Researcher: The target is the bacterial UPF0225 protein HHL28_13285: MDTCPCGSGRAYAQCCEPYLAGAAVPPTPEALMRSRYSAFAVNNIDYLEQTLLPETRADFNKAEVDQWSKEATWTGLDVRATEGGGEDDTEGWVEFVAKFRMQGKDLVHHETSRFQKAEGRWWYVDGIMGQRPRRVEKVGRNDPCPCGSGKKYKKCHGA

The starting design is a 64-residue minibinder: LRRFLRRLIRRLRKRYPDRLLLFFAIMKFLFRVANVDYEEFKERMNEAHTDEEIVDVVEEIIKQ

The two are predicted to dock like this:
């Protein structure tokens, strides 16, 4: 029995396959993200298109995506963090690192993907490279203050 | 050049909504018009969060 490409440690048939087959709907942004990774790994481009936020699909280039997907071998996925995406949320983020091999080189993709809940299911919206920037608040309250004082931000410049 | 790149990035984002795919579409474009090292491109793109920042990276690579 094959392990799921998504790195969950579960068998594919008990993890992502039901989602790719349309037998079930991913209940969280993380489950959706893992299923989309598995779709890349098995070259299921229809699933990638079908899980995009509907208003963003019109220009999706399946032929180019299919060609690119066949040139890569997916070698790992590490989900680093999730934010939002709970039962009562309508938005969620998943930070992950995907590993693949292309043209004999081992490559790494680090992304934070954004998801929205609509019509009772989660949709992929867009993503950014790396961690999500916190431009509204650049330093967490418990992070070291950037002034170099050694105090937490909330007890220094964040007070 | 810059106005062209803005239109290009906007078009690519519509065709490739996934950030991974957008990344590779931009890389494919750059391979046609410039010499690009994958690790250098990845490193610069890791710090580009907005479309304007992406355009900055692409423009700088082309002008090298």
């Amino acid at each position: 029995m094959d392990t799921c490409p998504c790195g969950s440690g579960r068998a594919y048939a008990q993890c992502c396959e039901p989602y790719l087959a349309g037998a079930a709907v991913p209940p969280t942004p993380e489950a959706l993200m893992r299923s989309r990774y598995s779709a890349f790994a098995v070259n299921n481009i229809d699933y990638l298109e079908q899980t995009l936020l509907p208003e963003t699909r019109a220009d999706f280039n399946k032929a180019e995506v299919d060609q690119w997907s066949k040139e890569a071998t997916w070698t790992g996925l590490d989900v680093r963090a999730t934010e939002g995406g709970g039962e009562d949320d309508t938005e969620g983020w998943v930070e992950f690192v995907a590993k693949f091999r292309m043209q004999g080189k081992d490559l790494v993709h680090h992304e934070t993907s954004r998801f929205q809940k609509a019509e009772g299911r989660w949709w992929y919206v867009d993503g950014i490279m790396g961690q999500r920037p916190r431009r509204v608040e650049k330093v967490g309250r418990n992070d070291p203050c950037p002034c170099g004082s050694g105090k937490k931000y909330k007890k220094c410049h964040g007070a | 050049l810059r106005r062209f790149l803005r239109r290009l990035i906007r078009r690519l984002r519509k065709r490739y909504p996934d950030r991974l795919l957008l990344f590779f579409a931009i890389m494919k474009f750059l391979f046609r018009v410039a010499n690009v090292d994958y690790e250098e491109f990845k490193e610069r793109m890791n710090e580009a969060h907005t479309d304007e920042e992406i355009v900055d990276v692409v423009e700088e690579i082309i002008k090298q």

How does it sit on the target?

Modeller: The prediction gives it no dependable position. Every structure and outcome here is computed rather than measured in a laboratory.

Researcher: The first step puts glutamine in place of Lys28, in the binder's second helix. What happens?

Modeller: Lys28 has no reliable partners to lose. The edit is predicted to be tolerated, but the binder remains unplaced and the starting design stays.

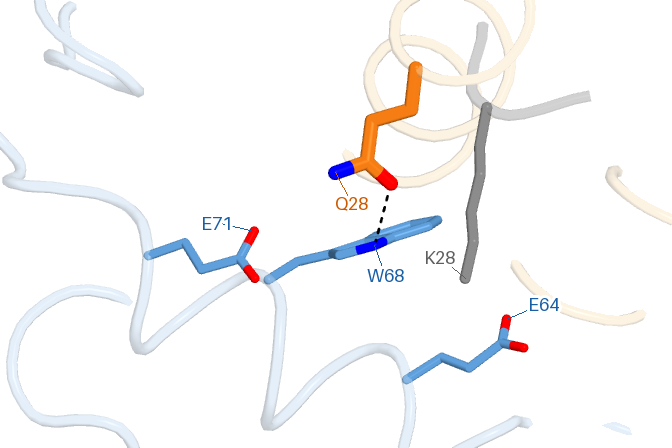
Glutamine in place of Lys28, with target Glu64, Trp68 and Glu71; close-ups show old side chains gray, new ones orange and target residues blue. Each close-up shows one of several predicted models, with close polar atoms joined by dashes; the text counts only contacts that most of the models share.

Researcher: And tryptophan in place of Lys42, in the binder's third helix?

Modeller: That lysine also lacks dependable contacts. The variant is far more likely to bind, by the model, and becomes the best design so far. Trp42 lies against target Phe100, Leu107 and His109, and hydrogen-bonds to the histidine. Its broad, rigid ring probably anchors the binder on this largely nonpolar patch.

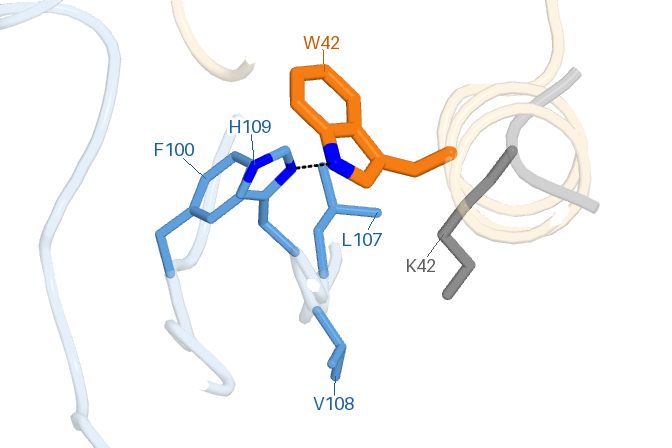
Tryptophan in place of Lys42, with target Phe100, Leu107 and His109.

Researcher: Binder loop residue Asp18 now forms a salt bridge with target Arg36, touches Tyr124 and sits near the like-charged Glu111. What about phenylalanine in place of Asp18?

Modeller: It performs about equally in silico and is not kept. The ring rests against target Glu111 and Tyr124. Losing the salt bridge may be offset by losing the repulsion.

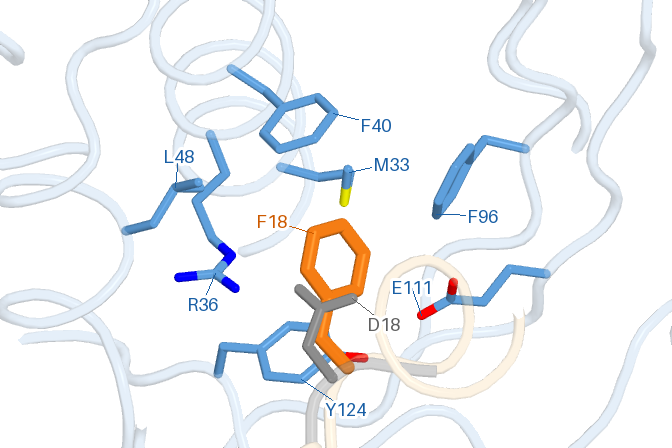
Phenylalanine in place of Asp18, with target Arg36, Glu111 and Tyr124.

Researcher: Next come leucine in place of Ala25 and glutamine in place of Lys28. Both second-helix residues touch target Trp68, and the lysine pairs with Glu71.

Modeller: Together they are predicted to be severely damaging. Leu25 meets target Glu64 instead of Trp68, while Gln28 keeps Trp68 but loses the salt bridge. Crowding or lost charge could be responsible. The earlier glutamine step cannot separate them, because that binder had no settled position.

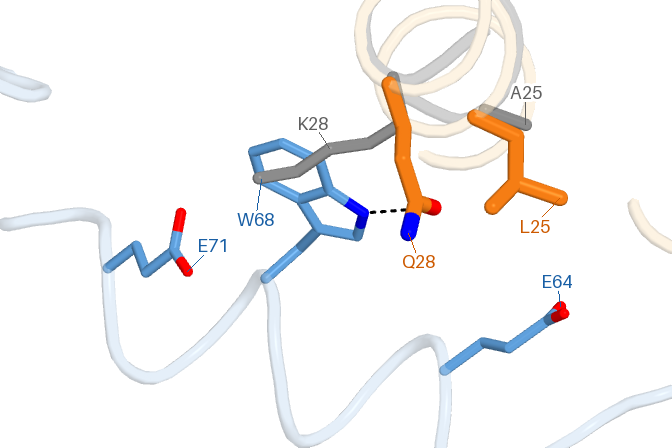
Leucine in place of Ala25 and glutamine in place of Lys28, with target Glu64, Trp68 and Glu71.

Researcher: What of asparagine in place of Trp42, the binder's contact with target Phe100, Leu107 and His109?

Modeller: It is inferior by the score. Asn42 touches target Leu107 and hydrogen-bonds to the backbone of Val108, but leaves Phe100 and His109. A small amide apparently cannot replace the ring's coverage.

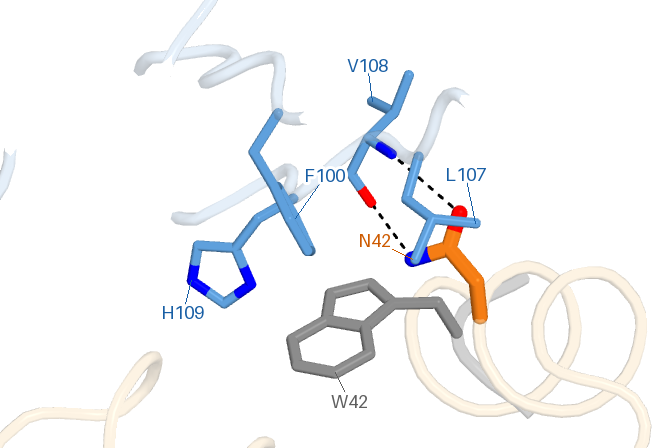
Asparagine in place of Trp42, with target Phe100, Leu107, Val108 and His109.

Researcher: And glutamate in place of Asp18, the binder's partner for target Arg36?

Modeller: The score shows essentially no change, so aspartate stays. The longer acid preserves the salt bridge and reaches target Phe40, with no evident benefit.

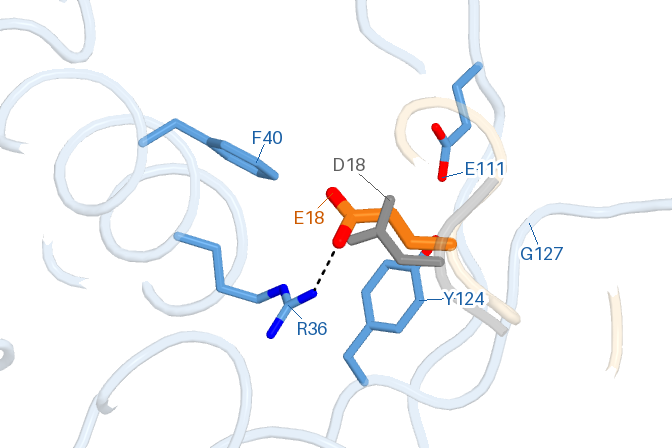
Glutamate in place of Asp18, with target Arg36, Phe40 and Tyr124.

Researcher: In the binder's second helix, Leu21 nestles among target Phe40, Phe60, Val65 and Trp68. How does glutamine in place of Leu21 fare?

Modeller: It underperforms in silico. Gln21 loses target Phe60 while keeping the others. Burying a polar amide among oily side chains is probably costly.

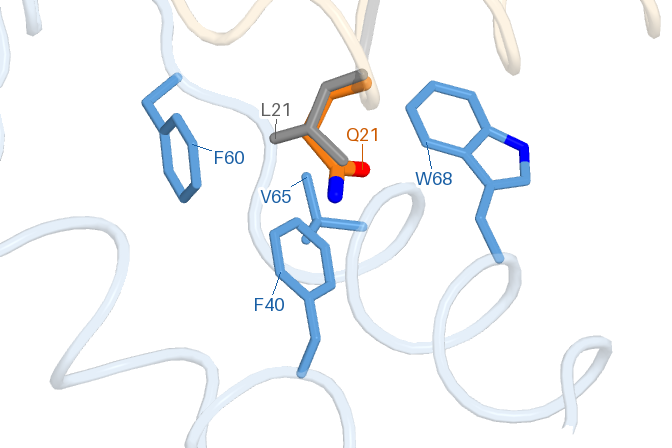
Glutamine in place of Leu21, with target Phe40, Phe60, Val65 and Trp68.

Researcher: Consider tyrosine in place of Trp42, on the target's Phe100, Leu107 and His109 patch.

Modeller: That design is much less likely to bind, by the model. Tyr42 retains target Phe100 and Leu107 but loses His109, hydrogen bond included. Both replacements for tryptophan give up that histidine, suggesting it matters. The contacts do not explain why tyrosine fares worse than asparagine.

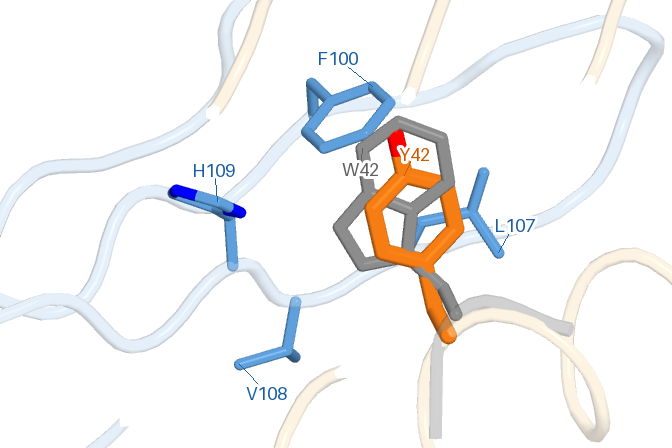
Tyrosine in place of Trp42, with target Phe100, Leu107 and His109.

Researcher: Now glutamate in place of Asp18, which pairs with target Arg36, plus phenylalanine in place of Arg19. That arginine, in the binder's second helix, lies along target His109, Glu111 and Gly127 to Met129.

Modeller: The pair is far inferior by the score. Glu18 keeps the salt bridge, and Phe19 loses target His109. Since glutamate alone was neutral, the phenylalanine is the likely cause, perhaps because it removes a positive charge beside target Glu111.

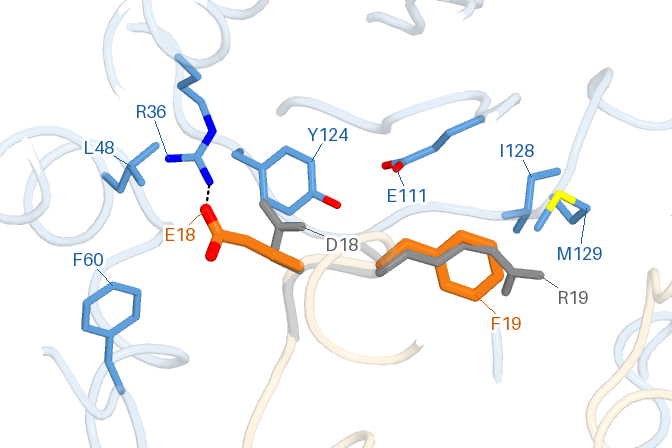
Glutamate in place of Asp18 and phenylalanine in place of Arg19, with target Arg36, Glu111 and Met129.

Researcher: What about glutamine in place of Lys14 with tyrosine in place of Phe24? The first-helix lysine only grazes target Thr56 and Asp59, while Phe24, in the second helix, contacts Trp68, Trp74, Phe100 and Met102.

Modeller: They are predicted to be tolerated, and are not carried forward. Gln14 remains peripheral. Tyr24 trades target Trp74 and Phe100 for a hydrogen bond to Glu71, possibly an even exchange.

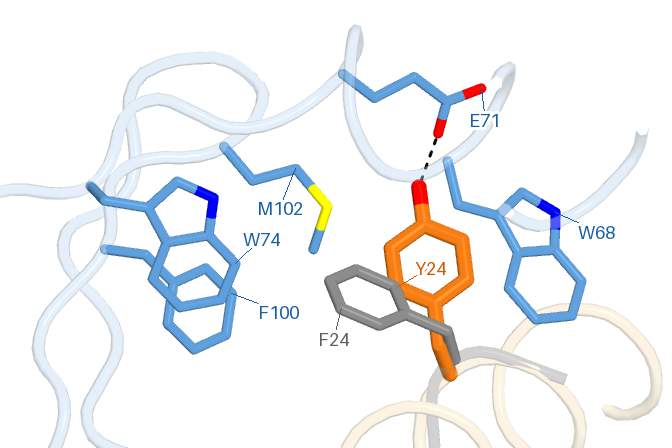
Tyrosine in place of Phe24, with target Trp68, Glu71, Trp74, Phe100 and Met102.

Researcher: Take leucine in place of Phe24, in that same aromatic cluster, with glutamate in place of Ala25, beside target Trp68.

Modeller: This combination is less likely to bind, by the model. Leu24 loses target Trp74 and Phe100 without gaining a hydrogen bond. Glu25 hydrogen-bonds to target Trp68 but approaches the negative Glu64. Either edit could be responsible.

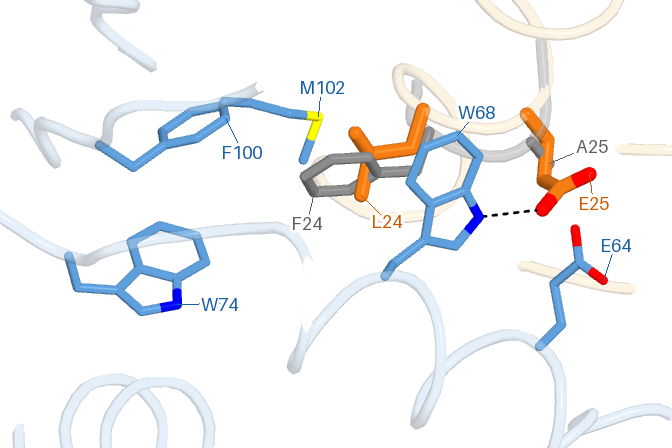
Leucine in place of Phe24 and glutamate in place of Ala25, with target Glu64, Trp68, Trp74 and Phe100.

Researcher: And serine in place of Ala25, against target Trp68?

Modeller: Serine outperforms alanine in silico and joins Trp42 in the best design so far. It still touches target Trp68, and binder Tyr16 gains Phe60. A small side chain seems to suit this spot, though the contacts do not clearly explain serine's advantage.

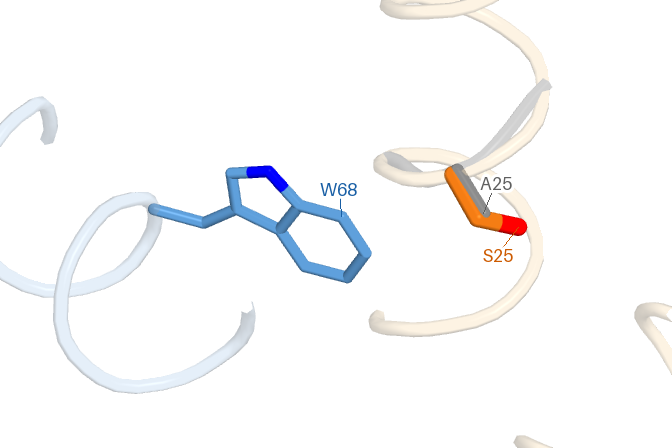
Serine in place of Ala25, with target Trp68.

Researcher: Binder loop residue Tyr16 touches target Phe60, Asn61, Val65 and Trp68, and hydrogen-bonds to Glu64. What does leucine in place of Tyr16 do?

Modeller: The predicted damage is large. Leu16 touches only target Glu64, and binder Leu21 loses Phe60. Tyrosine probably fits because it offers both a wide nonpolar face and a hydroxyl for the acid.

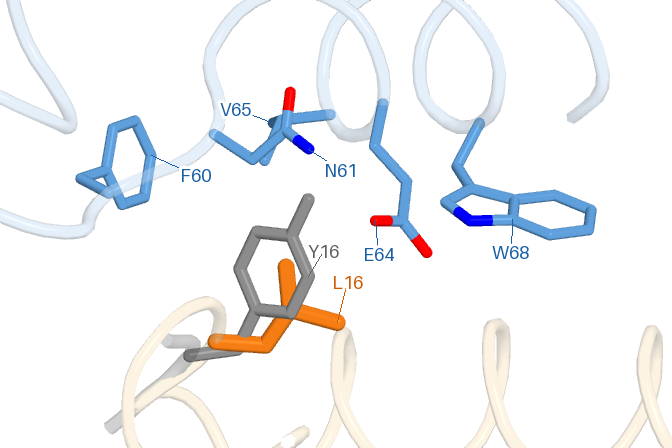
Leucine in place of Tyr16, with target Phe60, Glu64, Val65 and Trp68.

Researcher: Next is asparagine in place of His49, a binder loop residue touching target Met129 and hydrogen-bonding to the backbone of Gly130.

Modeller: The designs are about level by the score, so histidine remains. Asn49 hydrogen-bonds to the backbone of target Met129 instead, apparently an adequate substitute.

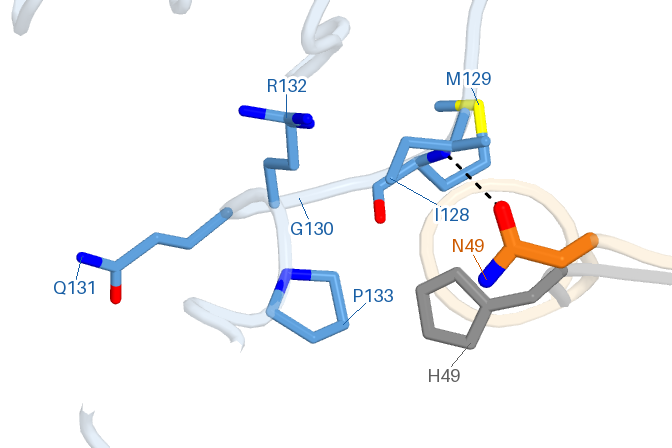
Asparagine in place of His49, with target Met129 and Gly130.

Researcher: With Ser25 present, how about glutamate in place of Asp18, opposite target Arg36 and Tyr124?

Modeller: Again it is predicted to be tolerated, and is left out. The salt bridge survives, and added contact with target Phe40 may be balanced by repulsion from Glu111.

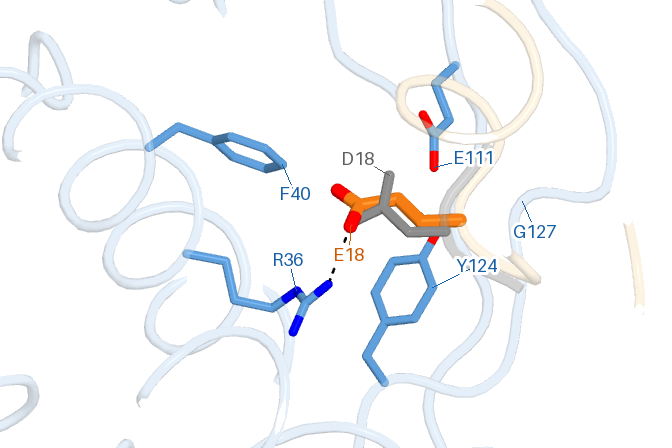
Glutamate in place of Asp18, with target Arg36, Phe40 and Glu111.

Researcher: Then histidine in place of Lys14 and proline in place of Tyr38? The lysine skims target Thr56 and Asp59. The tyrosine, in the binder's third helix, touches Met102 and hydrogen-bonds to Gln103.

Modeller: The pair is predicted to be advantageous, and both enter the best design so far. His14 hydrogen-bonds to target Asp59. Pro38 makes little contact, but neighbouring binder Asp37 gains a salt bridge with target Lys105. Proline often suits the start of a helix and may help position that aspartate, though neither edit can be credited alone.

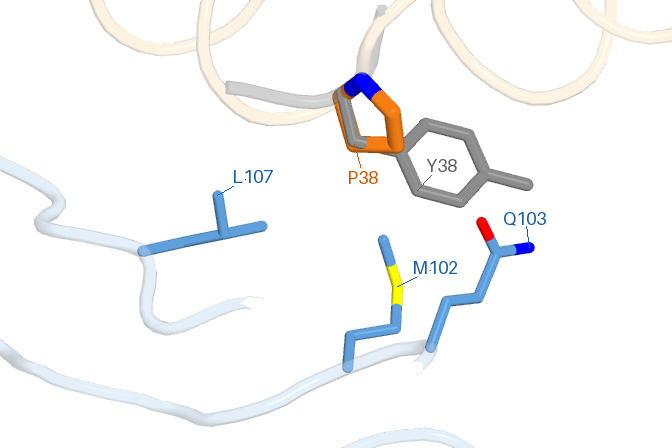
Proline in place of Tyr38, with target Met102, Gln103 and Leu107.

Researcher: What about methionine in place of Arg15, a first-helix residue against target Asp59, with histidine in place of Tyr16, which spans Phe60, Asn61, Glu64, Val65 and Trp68?

Modeller: They underperform heavily in silico. Met15 touches target Asp59 and Asn61, without arginine's charge. His16 keeps the Glu64 hydrogen bond and Trp68 but loses the rest. The leucine result points toward losing tyrosine as the problem, although methionine may contribute.

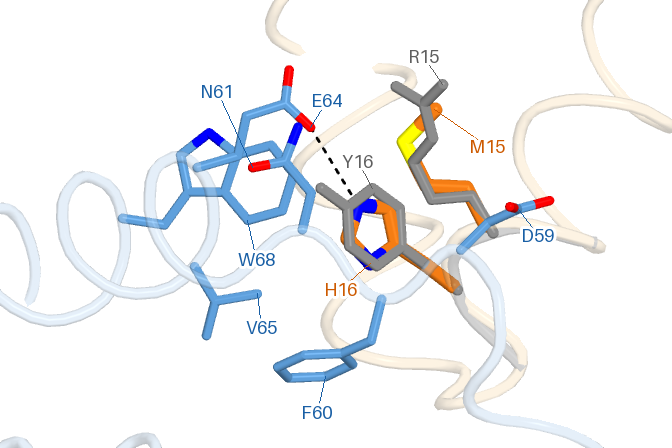
Methionine in place of Arg15 and histidine in place of Tyr16, with target Asp59, Phe60, Glu64 and Trp68.

Researcher: And alanine in place of Asp18, the residue meeting target Arg36 and Tyr124?

Modeller: It is about as likely to bind, by the model, and is not adopted. Ala18 keeps only target Tyr124, suggesting that the salt bridge adds little.

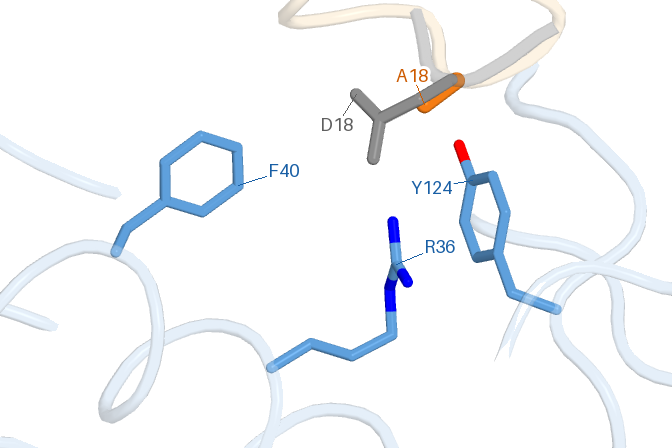
Alanine in place of Asp18, with target Arg36, Phe40 and Tyr124.

Researcher: Which design comes out best overall?

Modeller: The one carrying His14, Ser25, Pro38 and Trp42, which far outperforms the start in silico and has a confidently predicted interface: LRRFLRRLIRRLRHRYPDRLLLFFSIMKFLFRVANVDPEEFWERMNEAHTDEEIVDVVEEIIKQ

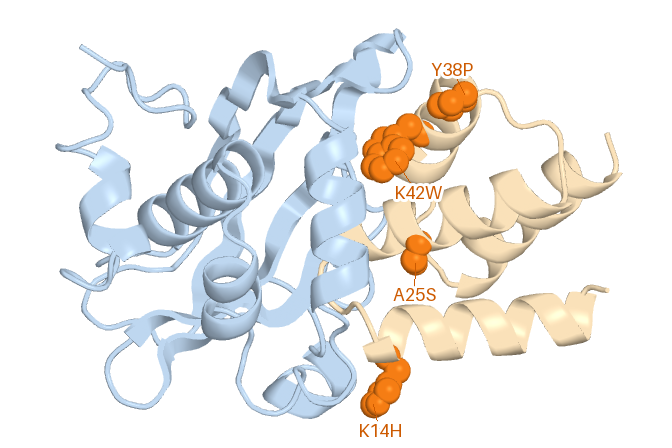
The final complex, with the target pale blue, the binder pale orange and side chains that differ from the start as orange spheres.

Researcher: What does this target want from a binder?

Modeller: The predictions favor tryptophan at binder position 42, covering target Phe100 and hydrogen-bonding to His109, and tyrosine at 16, spanning Phe60 to Trp68. They favor nonpolar Leu21 in the pocket by target Phe40, and Arg19 beside Glu111. Position 25 does best with a small serine against target Trp68. With less certainty, they support an aromatic ring at 24, Lys28 opposite target Glu71, and His14 together with Pro38. Position 18 accepts varied side chains, and 49 accepts asparagine.

They argue against smaller side chains at 16 or 42, a polar one at 21 and phenylalanine at 19. Bulky or acidic residues at 25 also look risky, though they appear only in paired edits.